# Reading an antibody interface against a fructose phosphotransferase

We begin with an antibody Fv modelled against a patch of loops, helix and strand on a bacterial protein-N(pi)-phosphohistidine--D-fructose phosphotransferase, possibly a single domain of it.

The target: MKIIAITACPTGIAHTYMAAECLERAGAQLGHQVKVETQGAMGVENRLTEDDIAGADALILAADIPVTGRERFDGVPRILEVPVQQAIRNPAEIFGRLP

The starting design: VH: QVQLVQSGAEVKKPGASVKVSCKAFGYTFTIYPIHWVRQAPGQGLEWVGWIGMLSGIIKYAQKFQGRVTMTRDTSISTAYMELSRLRSDDTAVYYCARQFRKGDYTYFDVWGQGTMVTVSS VL: DIQMTQSPSSVSASVGDRVTIACRASQDINIYLNWYQQRPGKAPQLLIYAASNLQSGVPSRFSGSGSGTDFTLTINSLQPEDFATYYCQQAVSRTWTFGGGTKLEIK

Modelled complex:
């Protein structure tokens, strides 16, 4: 599947970037295409483009705070909202909710 | 009452363009994407594409890429679909539909009444 | 693209009958399948979302089941208003594919 994600935590530091890495690694191991935007202390990094969003089957919203530009994803077929810690500790379970 | 009201029937010649409108009533237009779905006479439903009302992000079905343009005017709660270089097999009823999301589940909960577009020489 | 195959393409039945309509996905779509009813000359209307959840206002004689690739719509005790065409739709991928439809006709 083609999967996009956002990670964001209150401090915008370690957990935001750890979750992004964990999602990318686990998704690739399961045969998915994964692109993760981080909204951390350094601002938005690896920003999802309009083409990324229009081409996506699912969004993993791994955010403990409101994300910037949430409306971009209104038309994505599947949106999975998960705690940042779940993306770190058990990303395989999140991908298991996708077909 | 939530509803989508579409523009009236159109008759066009091959090679022309058609622009169908879809006006929303009874809900906050900007929080729900609009999809376009067509149905040729006696045939099934065919997805054309979607447009995000606030973001303006668009996805077209590959079959229509290069011939379809979807726009919206949020000031009048109206979505538009324009199909260019019309040919006879574009004859169909064109529906707009609101995308609704309930938790993890996504579906088209409100449909317009349809706009018949006839393409004939 | 995920292909959706409905069977039968048409079925004749009488008021009071029980009818079963099948939908098969070309790949696993879990439970993310919707059913729509289209009465003659009308727009489609949502019946069932996520394989088995009835939309508000849909009579309890309608039910849906299935997961993975094989799904079923069942209508118990057909009423005159149920003679229509029924469409399944996958809600998993960016192509939003509909099945070809099943026309339910009065015998």
């Amino acid at each position: 599947m083609k999967i996009i994600a956002i990670t964001a935590c209150p401090t915008g530091i370690a957990h935001t970037y750890m979750a992004a890495e964990c999602l990318e690694r686990a998704g690739a191991q399961l045969g998915h295409q994964v692109k993760v935007e981080t909204q951390g202390a350094m601002g938005v990094e690896n920003r999802l483009t309009e083409d990324d969003i229009a081409g996506a089957d699912a969004l993993i919203l791994a955010a403990d705070i409101p994300v910037t530009g949430r409306e971009r994803f209104d038309g994505v077929p599947r949106i999975l909202e998960v705690p940042v810690q779940q993306a770190i500790r058990n990303p395989a379970e999140i991908f298991g909710r996708l077909p | 009452q939530v509803q989508l009201v579409q523009s009236g029937a159109e008759v066009k010649k091959p090679g022309a363009s058609v622009k169908v409108s879809c006006k929303a009533f009874g809900y906050t237009f900007t929080i729900y994407p609009i999809h376009w779905v067509r149905q040729a006479p006696g045939q099934g439903l065919e997805w054309v594409g979607w447009i995000g009302m606030l973001s303006g992000i668009i996805k077209y079905a590959q079959k229509f890429q290069g011939r379809v343009t979807m726009t919206r005017d949020t000031s009048i709660s109206t979505a538009y679909m324009e199909l260019s270089r019309l040919r006879s097999d574009d004859t169909a009823v064109y529906y707009c539909a609101r995308q609704f999301r309930k938790g993890d589940y996504t579906y088209f909960d409100v449909w317009g009444q349809g706009t018949m577009v006839t393409v004939s020489s | 693209d995920i292909q959706m195959t409905q069977s039968p393409s048409s079925v004749s039945a009488s008021v009071g009958d029980r009818v079963t309509i099948a939908c098969r996905a070309s790949q696993d779509i879990n439970i993310y399948l919707n059913w729509y009813q289209q009465r003659p000359g009308k727009a489609p209307q949502l019946l069932i979302y996520a394989a088995s959840n009835l939309q508000s206002g849909v009579p309890s004689r309608f039910s849906g089941s299935g997961s993975g690739t094989d799904f079923t719509l069942t209508i118990n005790s057909l009423q005159p208003e149920d003679f229509a065409t029924y469409y399944c739709q996958q809600a998993v991928s960016r192509t939003w594919t509909f099945g070809g439809g099943t026309k339910l006709e009065i015998k």

Antibody residues carry H: for the heavy chain or L: for the light, target residues have no prefix, and numbering runs sequentially along each chain. CDR-H3 lies along the target from D74 to I79, hydrogen bonding to its backbone. CDR-H2 covers the region around E50 and E71, while the light chain reaches G55, D57, P77, R78 and P99.

Every structure and change in binding here is computed, and none is measured. We compare each variant with the incumbent, the best design so far.

## 1. L:Y32R

In CDR-L1, L:Y32 rests against R78 and hydrogen bonds to it. Putting arginine here is predicted to be deleterious. The new side chain still touches R78, but brings positive charges together, and that repulsion probably adds to the cost of losing the ring.

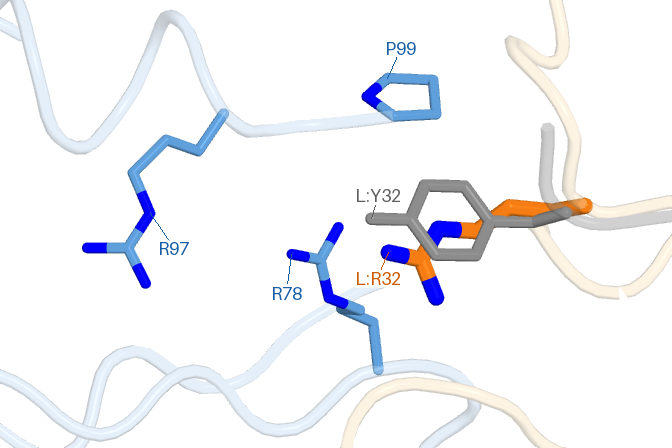
L:Y32R, with the old side chain in gray, the new in orange, and target residues R78, R97 and P99 in blue. Throughout, dashed lines are the polar contacts of just the one model drawn; a bond that most other predictions lack is treated as absent in the text.

## 2. L:R94A

Over in CDR-L3, L:R94 touches G55, bonds to its backbone and forms a salt bridge with D57. With alanine, the variant ranks higher and becomes the incumbent. Only the hydrogen bond from its own backbone to D57 survives. Lost contacts don't explain a gain, though confining and desolvating the long arginine may cost more than it returns.

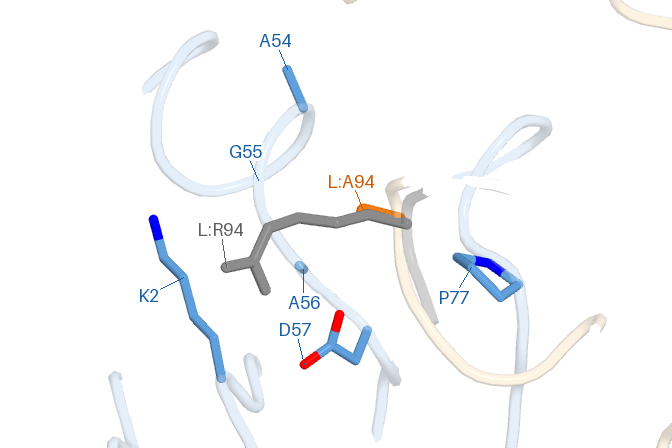
L:R94A beside target residues G55, A56 and D57.

## 3. H:S55R

Now consider H:S55 in CDR-H2, which lies against E71. Arginine makes a far poorer predicted binder. Notice that it does form a salt bridge with E71, and reaches R72 too. Perhaps this position has trouble accommodating bulk, however complementary the charge.

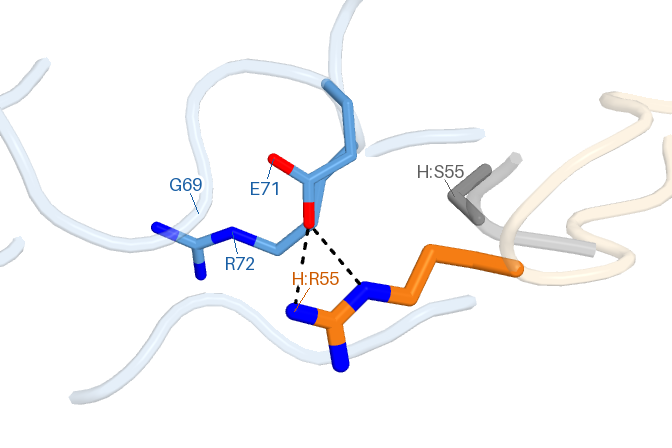
H:S55R near target residues E71 and R72.

## 4. H:Q99K/L:A94H

H:Q99 in CDR-H3 bonds to the D74 backbone and touches G75, while L:A94 bonds through its backbone to D57. With both mutated, predicted affinity is much lower. Lysine adds hydrogen bonds to the G75 and V76 backbone, histidine engages G55 and D57, and H:P33 loses G75. Burying a charge or crowding L:94 could be responsible, but we can't separate the mutations.

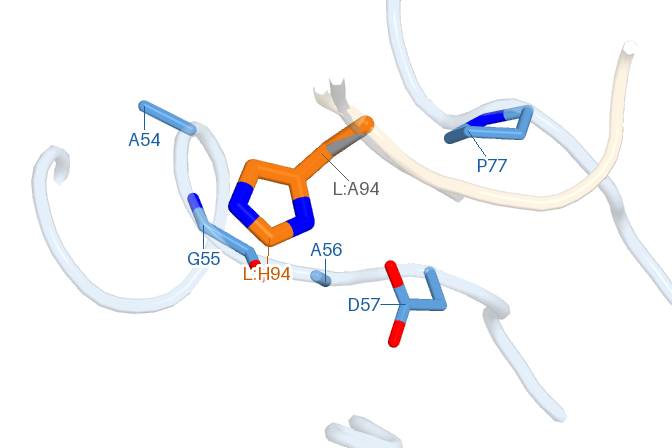
L:A94H with target residues G55, D57 and P77.

## 5. H:P33L

H:P33, in CDR-H1, sits against D74 and G75. The leucine variant ranks lower. It keeps those neighbours, while H:Q99 loses G75, H:W50 gains A54 and the H:D104 backbone bonds to R78. These exchanges offer no clear explanation; proline's rigidity may help shape the loop.

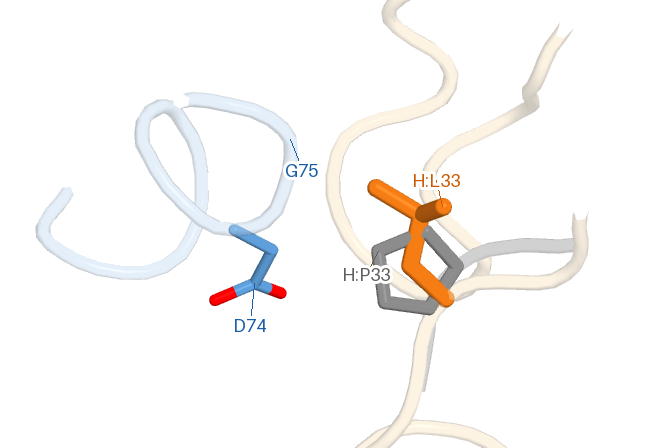
H:P33L against target residues D74 and G75.

## 6. H:R101F/L:Y32W

H:R101 in CDR-H3 bonds to the backbone of D74, V76 and P77 and touches I79, and L:Y32, recall, holds R78. This pair of mutations is predicted to be strongly deleterious. Neither new side chain can be placed reliably. Phenylalanine cannot supply arginine's hydrogen bonds, a plausible cause, though tryptophan may contribute.

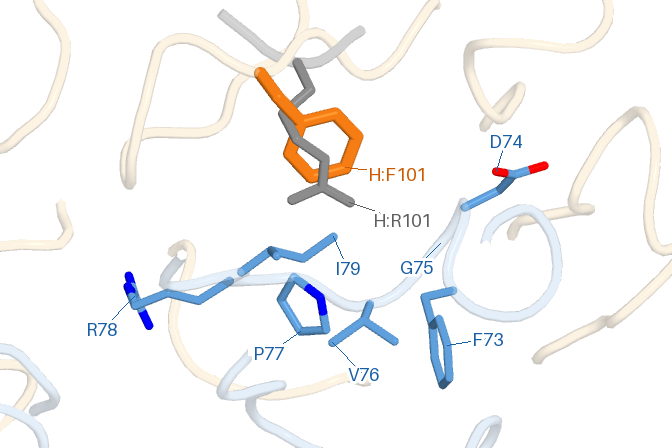
H:R101F along the target stretch from F73 to I79.

## 7. L:Y32E

We return to the tyrosine that contacts and bonds to R78, this time substituting glutamate. Predicted affinity is far lower. A salt bridge with R78 forms, as does one between H:D104 and R97, while H:T106 trades its hydrogen bond to P77 for simple contact. Since either charge loses to tyrosine, the site seems to favor a neutral ring with a hydroxyl.

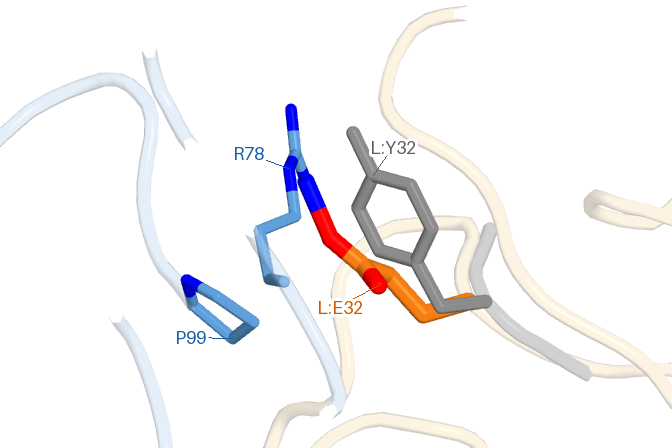
L:Y32E beside target residues R78 and P99.

## 8. H:T106N

In CDR-H3, H:T106 hydrogen bonds to the P77 backbone. Asparagine gives a poorer predicted binder. The bond persists and L:Y32 gains P99, but H:P33 and H:Q99 both come away from G75. Threonine's branched shape may help seat the heavy chain there.

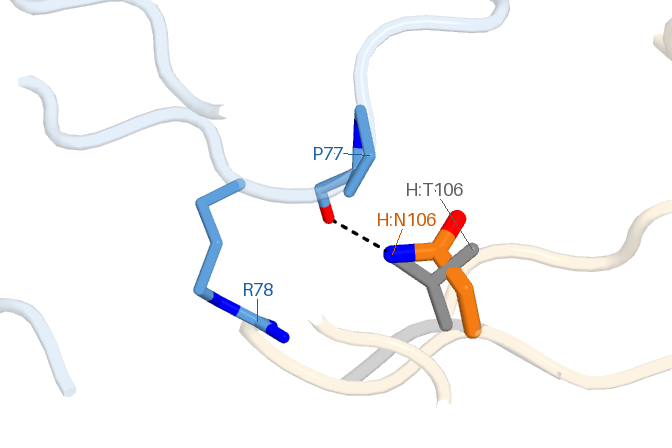
H:T106N near target residues P77 and R78.

## 9. H:R101T

Here the arginine that bonds to the D74, V76 and P77 backbone is changed alone. The variant ranks far lower, and again the new residue's position is uncertain. This isolates the importance of H:R101, whose long reach and hydrogen bond donors probably suit the target's exposed carbonyls.

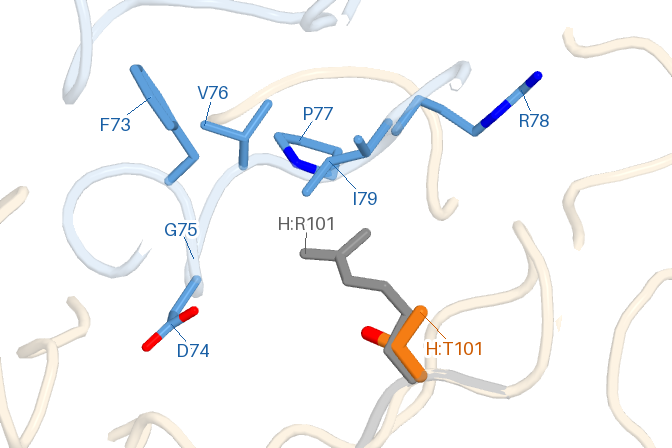
H:R101T with target residues D74, V76, P77 and I79.

## 10. H:I57T

Back in CDR-H2, H:I57 nestles among E50, I53 and R72. Threonine is predicted to be highly deleterious. Smaller and more polar, it only grazes I53 and R72. The likely loss is nonpolar packing, which even charged target residues offer through their carbon chains.

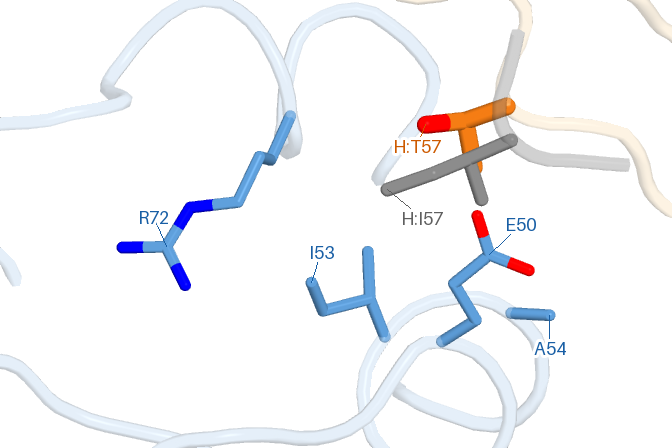
H:I57T among target residues E50, I53 and R72.

## 11. H:S55V

The serine against E71 now becomes valine. Predicted affinity is lower. Valine touches E71 and R72, and H:I57 picks up A54, so added contact again fails to help. Both replacements are larger than serine, which suggests a preference for a small residue.

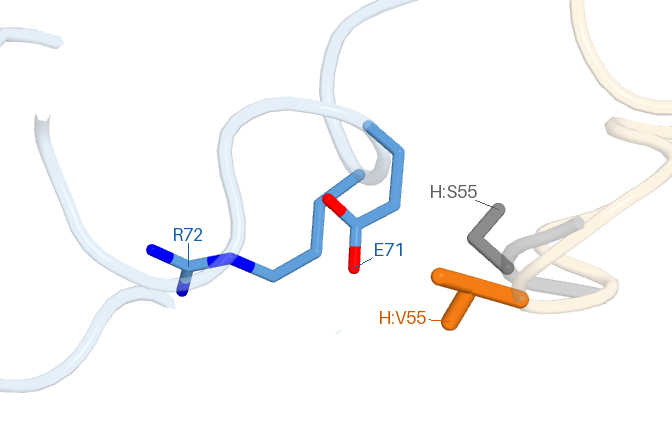
H:S55V beside target residues E71 and R72.

## 12. L:A94S

L:A94, bonded through its backbone to D57, receives a hydroxyl. The mutation is predicted to be neutral, and the incumbent keeps alanine. Serine adds a hydrogen bond to the G55 backbone, which may simply repay the cost of shedding water.

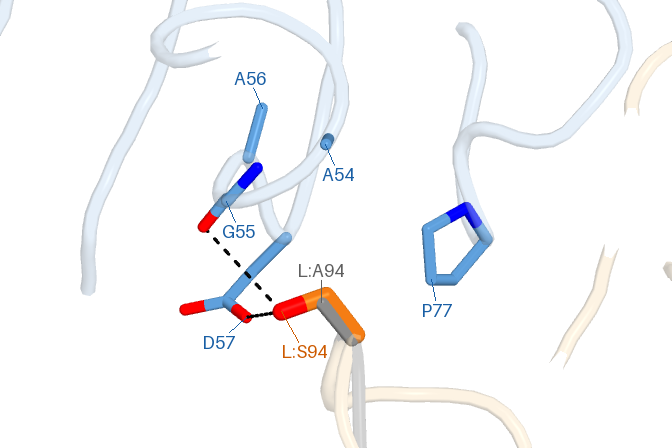
L:A94S near target residues G55, A56 and D57.

## 13. H:L54K

H:L54 in CDR-H2 leans on E71. Lysine is predicted to be beneficial, and joins L:R94A in the new incumbent. It touches the same residue with no salt bridge modelled, so contacts alone don't explain the gain. A positive charge may suit this acidic neighbourhood better than leucine does.

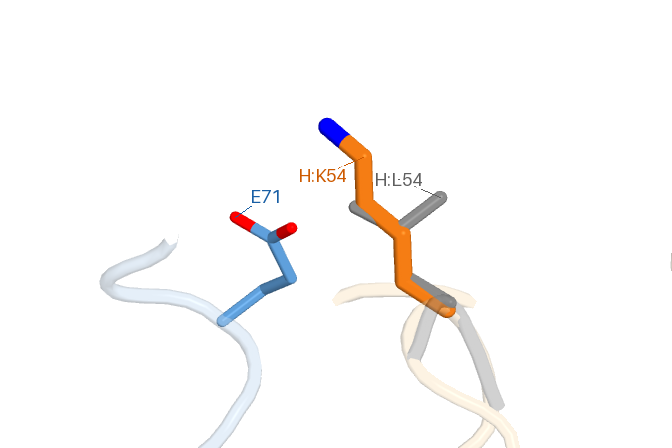
H:L54K against target residue E71.

## 14. L:D28E

In CDR-L1, L:D28 just brushes P99. Lengthening it to glutamate leaves predicted affinity about the same, so aspartate stays. Glutamate makes firmer contact with P99, but this touch at the end of the target chain appears to add little.

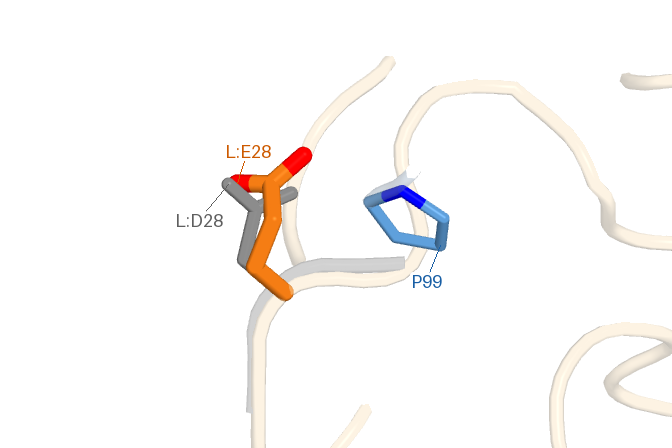
L:D28E beside target residue P99.

## 15. H:I31D/H:K59I

H:I31 in CDR-H1 scarcely reaches D74, and H:K59 in CDR-H2 rests on A54. The double mutant is a better predicted binder and becomes the incumbent. H:D31 makes no lasting contact, whereas H:I59 spans E50, I53 and A54.

The surroundings adjust: the H:I58 backbone bonds to E50, L:D28 meets P99 and L:V92 meets D57. Meanwhile H:I57 loses I53, H:R101 loses I79 and L:A94 loses its bond to D57. Broader nonpolar packing is a plausible reason for the gain, but neither mutation is tested alone.

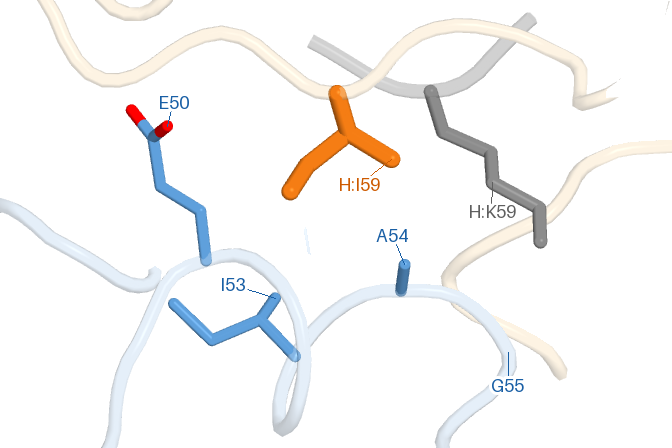
H:K59I with target residues E50, I53 and A54.

## The design and its lessons

The best design overall carries H:I31D/H:L54K/H:K59I/L:R94A. It ranks far higher than the start, and its interface is predicted with confidence.

Its sequence: VH: QVQLVQSGAEVKKPGASVKVSCKAFGYTFTDYPIHWVRQAPGQGLEWVGWIGMKSGIIIYAQKFQGRVTMTRDTSISTAYMELSRLRSDDTAVYYCARQFRKGDYTYFDVWGQGTMVTVSS VL: DIQMTQSPSSVSASVGDRVTIACRASQDINIYLNWYQQRPGKAPQLLIYAASNLQSGVPSRFSGSGSGTDFTLTINSLQPEDFATYYCQQAVSATWTFGGGTKLEIK

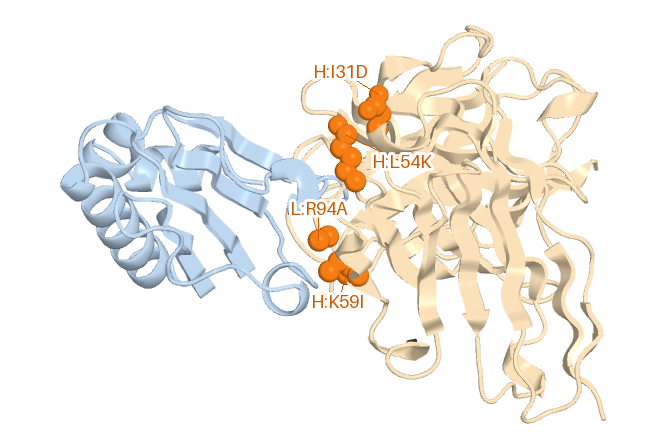
The whole final complex, with the target in pale blue, the binder in pale orange and side chains that differ from the start as orange spheres.

So what does this target want? The predictions favor a binder that grips the backbone from D74 to P77, above all through arginine at H:101. Proline at H:33 and threonine at H:106 support that grip, with H:Q99 alongside. For R78, they favor tyrosine at L:32.

Around E50, I53 and R72, the preference is for nonpolar bulk: isoleucine at H:57 and, less certainly, H:59. Beside E71, it is for lysine at H:54 and a small serine at H:55. L:94 also does best small, as alanine or serine.

The predictions argue against replacing H:R101, making H:I57 smaller and polar, enlarging H:S55 or putting a charge at L:32. They also caution against choosing a residue just for a salt bridge, since the variants that add one at H:55 or L:32 rank far lower.